# Fitting a minibinder to a carboxymuconolactone decarboxylase family protein

The surface this binder covers is made of several helices and a loop, with charged side chains lying beside exposed leucines and phenylalanines. It belongs to a carboxymuconolactone decarboxylase family protein from a Holophagales bacterium.

Target sequence: MARLPYLDVDDLAPEDQRLLDPPLNLFRVLAYCPEGARAFGRLGLWIRFKTKLDPRLRQMAILRVGAVTRTDYEYSHHIELGRQFGLSDDDIRAVVAGPDDESLTEVERLVVTAADEMTTGLGIGAGTFKALRGHLDEGMMVELTMTLSYYNGVVRMLNSLDIDVEPAYERYLEEFPLDR

The binder is a helical miniprotein of 93 residues.

Starting design: VIPIEDHIRAFFSLMAHSKELRKALPEKHLAKIREGYDLLKSGANPNKVFADFADDPLGEEALDAIWKVMNKTDSKESKDLKKEWRILRAAMI

A model of the two together, with the target as the first chain:
């Protein structure tokens, strides 16, 4: 249950009401700071739609952050988004299983490893970074680094605000459960 | 599962052919909508078309105006637009 009361559309000034359509629980709390919520959304738009990094690799990275942190909100939302951006159900299971899953390609394994290193430590390890450079150019490496950094912030924000998973997303936690 | 690109194509097609939007929106917004639709018809990358539309100040104004129209009416057209809007908005934010 969220640590701040959820806002609804009618609580917002008219110019801010679009922030809550759809009424995602994270944004029902972020809307206490509408300009901040807009800035947060613009970075998310860039990461998901404007990067040249392969959308499948990007979604694997994001999903792995949610899986490792056991952040049900980010995990459940990125199962849906992962499918929309080209992840198969087998891809989702492989990411949850981890970097040693034999179905992952070399670059996919390295991306999942980078997600683990960023999430459990303070950044992508130098060895993993060098190996990824064999597959990704400088721009793509910055895009991956920004993506992993951003979503590590997102999961910490979700956990600090104690944001509830919306009912529409709970089915993904049943379909793709995380070990407790 | 429907790829995000097909949701983008559906959204622009619905906007471009909407009688409700044509009646309610100023020409500057209608022109911006047609620009995105025409780019998609010519084979442009749907992710780029949507992101450029959503991130452009004129496109942002158009999205706000579209949102107001969708919420004022309860037609099948408005419901179809709202469905695609919400899917793309959730993927965007």
């Amino acid at each position: 249950m969220a640590r701040l009361p959820y806002l609804d559309v009618d609580d917002l000034a008219p110019e801010d009401q679009r922030l809550l359509d759809p009424p995602l629980n994270l944004f029902r709390v972020l809307a206490y700071c509408p300009e901040g919520a807009r800035a947060f959304g613009r970075l998310g738009l860039w990461i998901r739609f404007k990067t040249k990094l392969d959308p499948r690799l990007r979604q694997m990275a994001i999903l792995r952050v949610g899986a490792v942190t056991r952040t049900d909100y980010e995990y459940s939302h990125h199962i849906e988004l992962g499918r929309q951006f080209g992840l198969s159900d087998d891809d989702i299971r492989a990411v949850v299983a981890g970097p040693d899953d034999e179905s992952l390609t070399e670059v996919e394994r390295l991306v999942v490893t980078a997600a683990d290193e960023m999430t459990t430590g303070l950044g992508i390890g130098a060895g993993t970074f060098k190996a990824l450079r064999g597959h990704l150019d400088e721009g793509m490496m910055v895009e991956l680094t920004m993506t992993l950094s951003y979503y590590n912030g997102v999961v910490r924000m979700l956990n600090s605000l104690d944001i509830d998973v919306e009912p529409a997303y709970e089915r993904y936690l049943e379909e793709f459960p995380l070990d407790r | 599962v429907i790829p995000i690109e097909d949701h983008i194509r559906a959204f622009f097609s619905l906007m471009a052919h909407s009688k409700e939007l044509r009646k309610a929106l100023p020409e500057k917004h209608l022109a911006k909508i047609r620009e995105g639709y025409d780019l998609l018809k010519s084979g442009a990358n749907p992710n780029k078309v949507f992101a450029d539309f959503a991130d452009d100040p004129l496109g942002e104004e158009a999205l706000d105006a579209i949102w107001k129209v969708m919420n004022k009416t309860d037609s099948k057209e408005s419901k179809d637009l709202k469905k695609e809007w919400r899917i793309l908005r959730a993927a965007m934010i």

At the start, the binder's N-terminus and helix 4 lie over target Phe49, Lys50, Gln84 and Phe85. Helices 5 and 6 face target Arg18, Asp21 and Pro22, and the C-terminal backbone hydrogen-bonds to target Arg48.

All structures here are predictions, and the binding outcomes are computed from them rather than measured. Each variant is built on the best design so far and compared with it.

## A51L and A54V

What happens when two alanines in helix 4 become leucine and valine? Computed binding goes down sharply. Binder Ala51 rests against target Phe49 and Lys50, whereas Leu51 leaves Phe49 and meets Leu45, Trp46 and Lys50. Binder Val54 makes fuller contact with target Leu45, but the salt bridge from binder Asp55 to target Lys50 disappears, as does a backbone hydrogen bond from binder Met92 to Leu45. The added bulk may shift the helix, though neither mutation is tested alone. Both alanines stay.

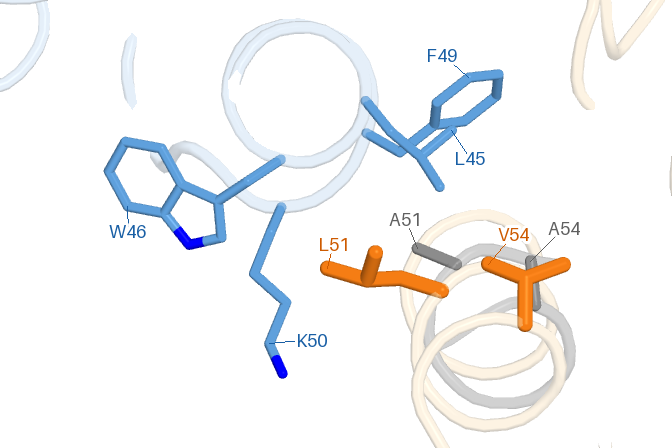
A51L and A54V beside target Leu45, Trp46, Phe49 and Lys50, with old side chains in gray, new ones in orange and target residues in blue. Throughout, dashed lines are the polar contacts of just the one model drawn; some don't hold up in repeat predictions, and the text doesn't count them.

## N47E

Does glutamate suit position 47 in helix 4? Computed binding goes down with N47E. Binder Asn47 touches target Phe49, and Glu47 reaches target Phe85 as well. A charge is probably costly to shield from water between these rings, so the neutral amide remains.

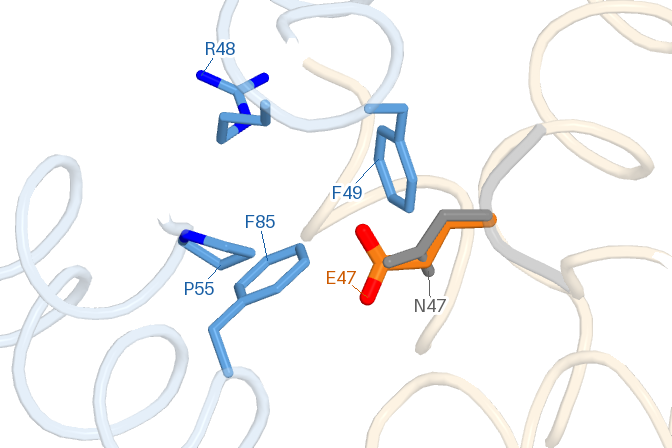
N47E near target Arg48, Phe49 and Phe85.

## R86K and R89H

Can lysine and histidine stand in for two arginines in helix 6? Computed binding stays about the same. Binder Lys86 lacks the arginine's salt bridge to target Asp21. Binder His89, however, removes a positive charge from beside target Arg18 and hydrogen-bonds to the Asp21 backbone. Loss and gain may cancel, and the pair is not kept.

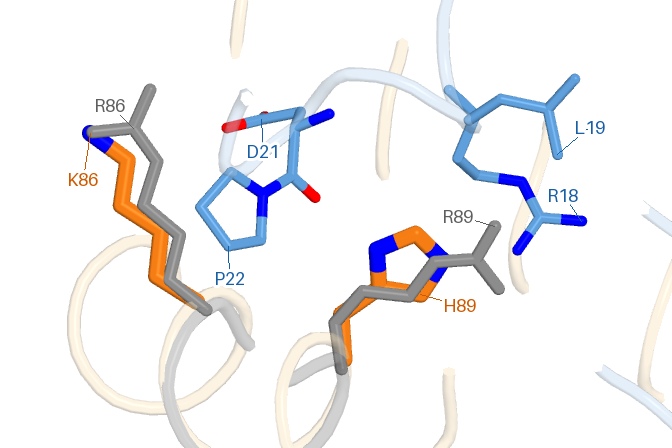
R86K and R89H with target Arg18, Asp21 and Pro22.

## I93Q

What if the C-terminal isoleucine becomes glutamine? I93Q leaves computed binding essentially unchanged. Either residue lies against target Leu24 and Phe27 and hydrogen-bonds through its backbone to target Arg48, which may explain the tolerance. The backbone bond from binder Met92 to target Leu45 goes without evident cost. The binder retains Ile93.

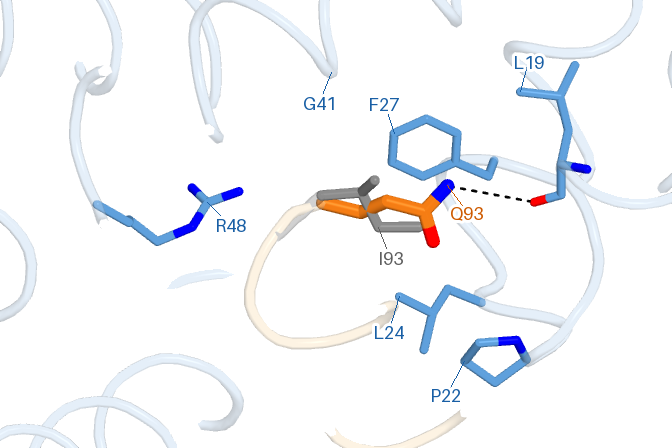
I93Q among target Leu24, Phe27 and Arg48.

## W85E

How does the design respond to W85E in helix 6? Computed binding holds about level. Binder Trp85 leans on target Arg18 and hydrogen-bonds to the backbone of target Asp21, while Glu85 only grazes Arg18. Binder Arg89 takes over both interactions, plausibly making up for the missing ring. This variant is set aside.

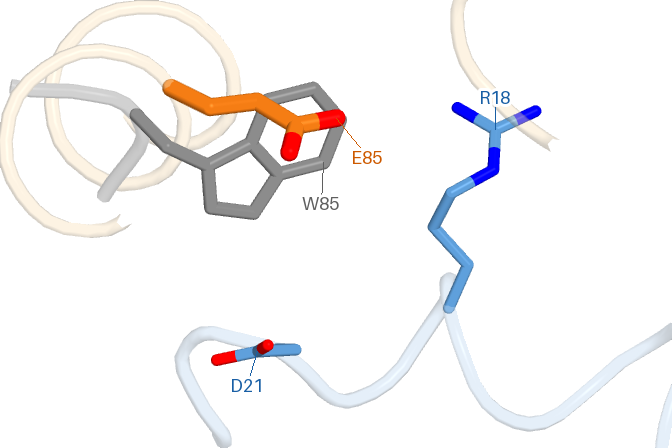
W85E beside target Arg18 and Asp21.

## D52Q and M92Y

What comes of pairing D52Q in helix 4 with M92Y in helix 6? There is no clear change in computed binding. Binder position 52 gives up a marginal contact with target Lys50. Binder Tyr92 still meets target Leu45 but lacks methionine's backbone hydrogen bonds to Leu45 and Arg48. Closer contact between binder Ala54 and target Leu45 may compensate. Neither mutation is carried forward.

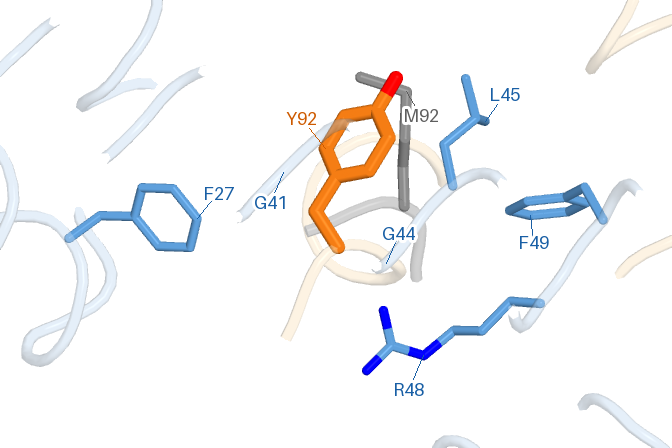
M92Y near target Phe27, Leu45 and Arg48.

## V1Y

Is tyrosine a match for valine at the N-terminus? With V1Y, computed binding goes down. Both side chains touch target Arg83 and Gln84, so the local contacts do not explain the drop. Binder Met92 loses its backbone bond to target Leu45, but that also happens in variants that hold level. Val1 stays.

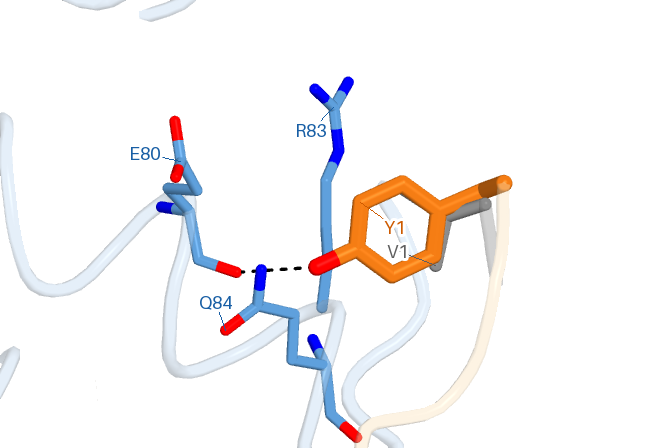
V1Y beside target Glu80, Arg83 and Gln84.

## F50Y

What does adding a hydroxyl to binder Phe50 in helix 4 do? Computed binding goes up. The phenylalanine contacts target Phe49, and the tyrosine spans both Phe49 and Leu45. Elsewhere, binder Ile8 meets target Phe49, binder Ala54 meets target Leu45, and the backbone of binder Ile93 hydrogen-bonds to target His78, although binder Met92 loses its backbone bond to Leu45. The gain may come from a snugger fit across this hydrophobic patch. F50Y joins the best design so far.

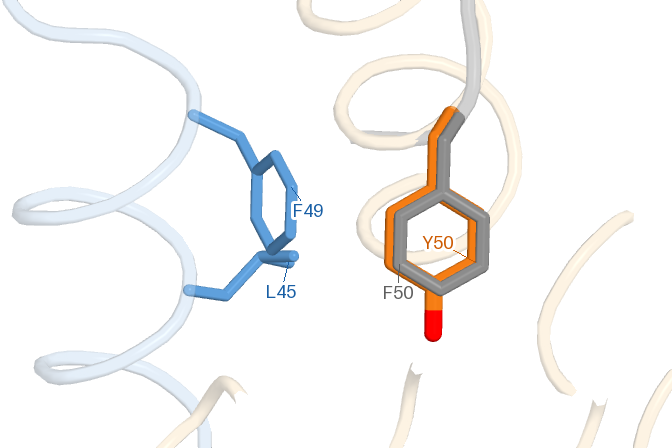
F50Y against target Leu45 and Phe49.

## I66T and R86Q

Do I66T in helix 5 and R86Q in helix 6 make a difference? Computed binding is much as before. Binder position 66 has no lasting contact with the target in either form. Binder Gln86 stays against target Asp21 and Pro22, trading the salt bridge to Asp21 for a hydrogen bond, so a neutral partner seems sufficient there. The pair is not adopted.

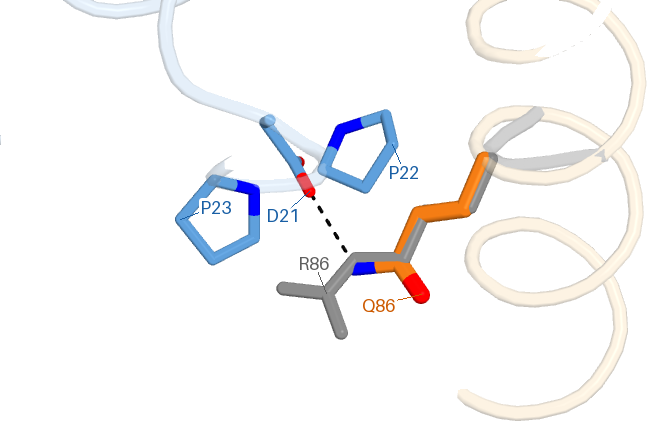
R86Q beside target Asp21, Pro22 and Pro23.

## A91L

How does leucine fare in place of Ala91 in helix 6? A91L sends computed binding far down. Binder Leu91 preserves alanine's backbone bond to target Arg48 and its contact with Phe49, and also reaches target Leu81. Binder Met92 gains contact with target Phe27, but binder Ile93 loses its backbone bond to target His78. The larger side chain may displace the C-terminus, a reminder that added contacts need not mean a better fit. Ala91 remains.

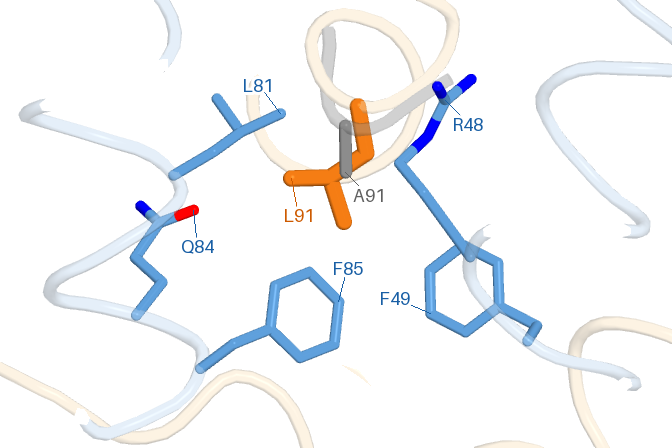
A91L among target Arg48, Phe49 and Leu81.

## A51V and K82R

What follows from A51V in helix 4 together with K82R in helix 6? Computed binding goes down steeply, and both are discarded. Binder Val51 adds contact with target Leu45, but binder Ala54 loses it, and the salt bridge from binder Asp55 to target Lys50 breaks. Binder Arg82 loses lysine's faint contact with target Asp21, while binder Glu60 gains a bridge to target Arg42. The resemblance to the Leu51 variant points to crowding at position 51, without proving it.

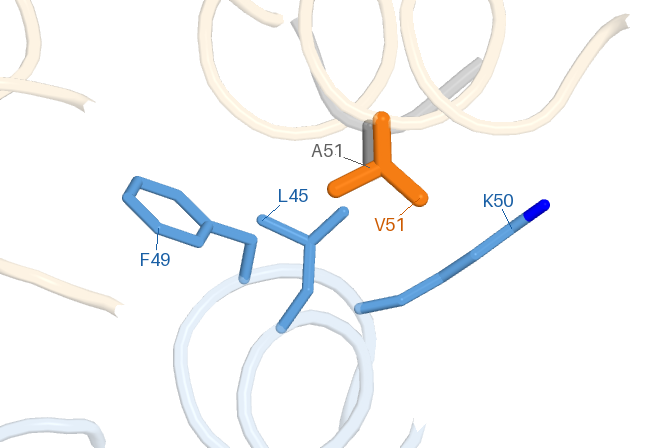
A51V facing target Leu45, Phe49 and Lys50.

## E60D and R86Q

What if R86Q comes with E60D in helix 5? Computed binding goes up. The shorter binder Asp60 keeps the salt bridge to target Arg18 and adds a hydrogen bond to it through its own backbone. Binder Gln86 again replaces a salt bridge to target Asp21 with a hydrogen bond. Since R86Q makes little difference alongside I66T, Asp60 is the likelier contributor, though it is never tested alone. Both mutations enter the best design so far.

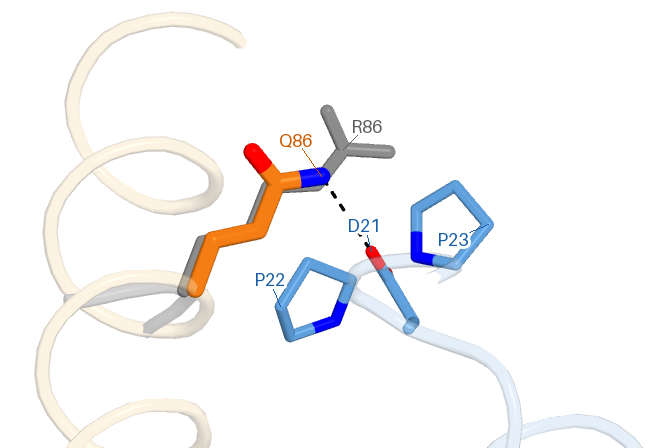
R86Q with target Asp21, Pro22 and Pro23.

## N71E

Does helix 5 benefit from an acid at position 71? N71E brings computed binding down. Binder Asn71 only brushes target Asp21, and Glu71 places a negative charge near that carboxylate, making repulsion a likely cause. Contacts also lapse between binder Asp55 and target Leu45 and between binder Trp85 and target Asp21. Asn71 is retained.

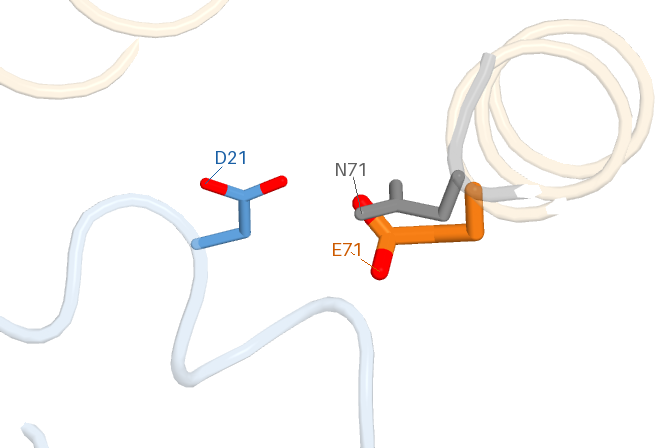
N71E next to target Asp21.

## D64S and R89L

What is the effect of removing charges with D64S in helix 5 and R89L in helix 6? Computed binding goes down. Binder Ser64 offers target Arg18 a hydrogen bond in place of a salt bridge. In the best design so far, binder Arg89 hydrogen-bonds to the backbone of target Leu19 and lies along Pro22 and Phe27, whereas Leu89 scarcely reaches the target. Binder Asp55 and Met92 also part from target Leu45. Either mutation could be responsible, and neither is kept.

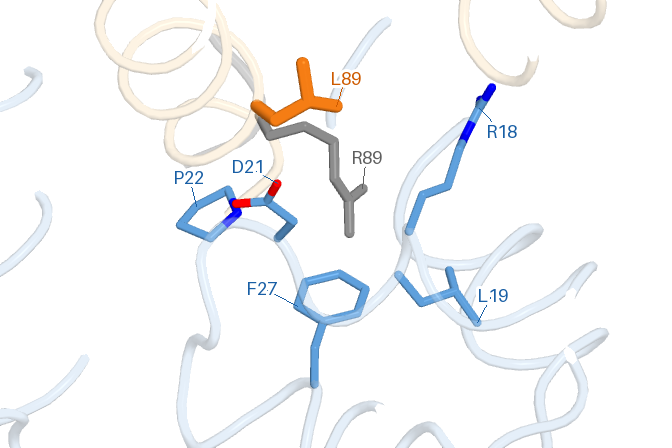
R89L near target Leu19, Asp21, Pro22 and Phe27.

## Q86R and R89W

How does helix 6 do with arginine back at 86 and tryptophan at 89? Computed binding goes down for this pair. Binder Arg86 recovers its salt bridge to target Asp21, and binder Trp89 keeps the bond to the backbone of target Leu19 while touching Leu19, Asp21, Pro22 and Phe27. These contacts do not account for the decline. The large ring may disturb the wider fit, since binder Trp85 draws back from target Asp21 and binder Asp55 from target Leu45. The variant is dropped.

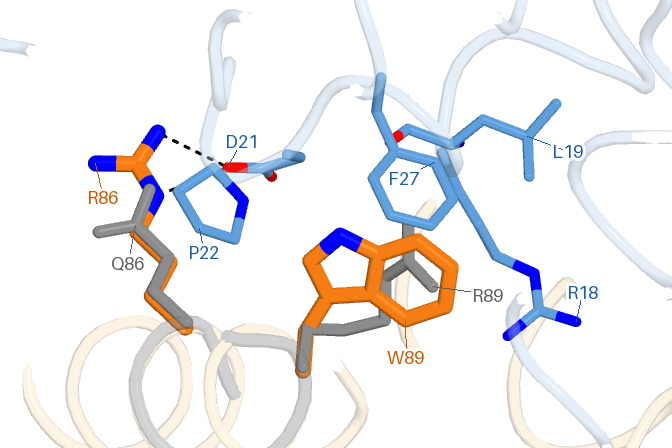
Q86R and R89W with target Leu19, Asp21, Pro22 and Phe27.

## P3Y and A90F

What do aromatic rings bring at position 3, in the N-terminal loop, and position 90, in helix 6? Computed binding goes down by a wide margin. Binder Pro3 skims target Gln84, while Tyr3 rests on target Gly86. Binder Ala90 sits lightly among target Pro22, Leu24, Leu81 and Tyr169, but Phe90 leaves these neighbours and just reaches target Arg48. Binder Asp55 and Ala54 both lose target Leu45. Perhaps the phenylalanine cannot fit and shifts the binder, though Tyr3 may contribute. Neither is retained.

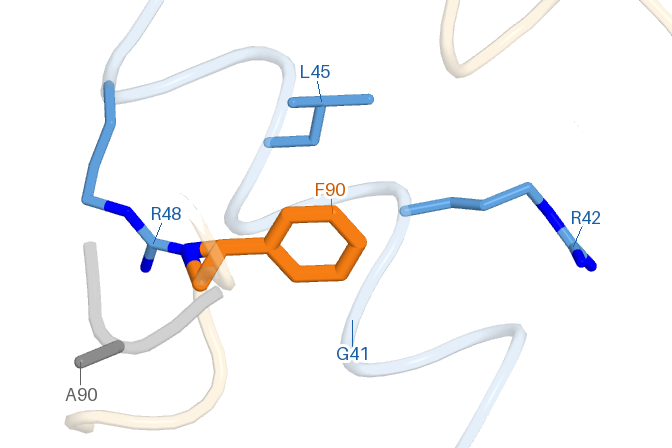
A90F near target Gly41, Arg42, Leu45 and Arg48, with the old binder laid onto the new pose.

## V1K

Can lysine take the place of the N-terminal valine? Computed binding goes down with V1K. Binder Val1 sits against target Arg83 and Gln84, whereas Lys1 makes only glancing contact with Arg83, possibly because their positive charges repel. Binder Asp64 also fits less closely against target Arg18. Valine stays.

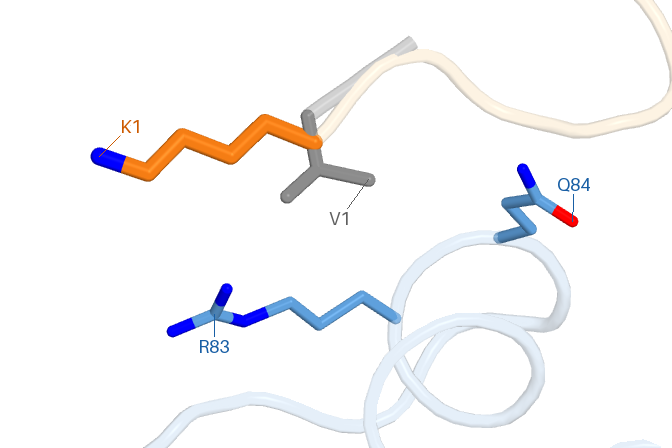
V1K beside target Arg83 and Gln84.

## A51G and W85Y

What happens when A51G in helix 4 accompanies W85Y in helix 6? Computed binding goes up. Binder Ala51 presses against target Leu45, Phe49 and Lys50, which Gly51 only brushes. Binder Tyr85 gives up tryptophan's contacts with target Asp21, but stays against target Arg18 and now hydrogen-bonds to it, while binder Asp64 eases away from that arginine. More room at 51, the new hydrogen bond, or both could explain the gain. Both mutations are kept.

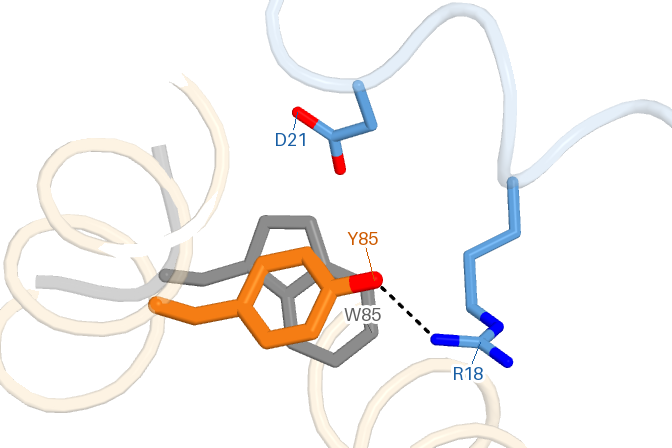
W85Y beside target Arg18 and Asp21.

## F50Y, A51G, E60D, W85Y and R86Q together

The best design overall carries these five mutations. Its computed binding is far above that of the start, and its interface is predicted with confidence.

Final design: VIPIEDHIRAFFSLMAHSKELRKALPEKHLAKIREGYDLLKSGANPNKVYGDFADDPLGDEALDAIWKVMNKTDSKESKDLKKEYQILRAAMI

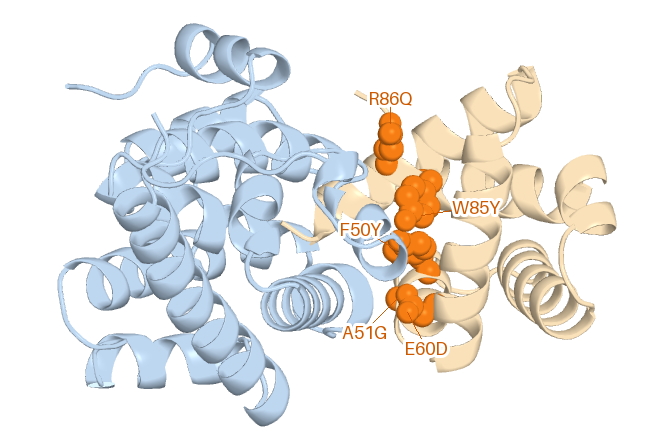
The final complex, with the target in pale blue, the binder in pale orange and side chains that differ from the start as orange spheres.

## What this target wants from a binder

Over target Leu45 and Phe49, the predictions favor close nonpolar contact from binder Ile4, Ile8, Tyr50 and Ala54, with a very small residue at 51 and neutral Asn47 alongside. At the edge, binder Asp52 and Asp55 pair with target Lys50. Near target Arg83, valine at position 1 does better than tyrosine or lysine.

Around target Arg18, they favor acids at binder positions 60 and 64, with Tyr85 adding a hydrogen bond. Target Asp21 is met by binder Trp67, Lys82 and Gln86, and position 86 appears not to need a charge. Binder Arg89 supplies a hydrogen bond to the neighbouring target backbone.

At the binder's C-terminus, the favored arrangement has small residues at 90 and 91, with backbone hydrogen bonds from Ala91 to target Arg48 and from Ile93 to target Arg48, His78 and Tyr151.

The predictions argue against glutamate at binder positions 47 and 71 and, less certainly, against leucine or tryptophan at 89. Above all, they favor keeping positions 51, 90 and 91 small: every large fall in computed binding involves a bigger side chain at one of them.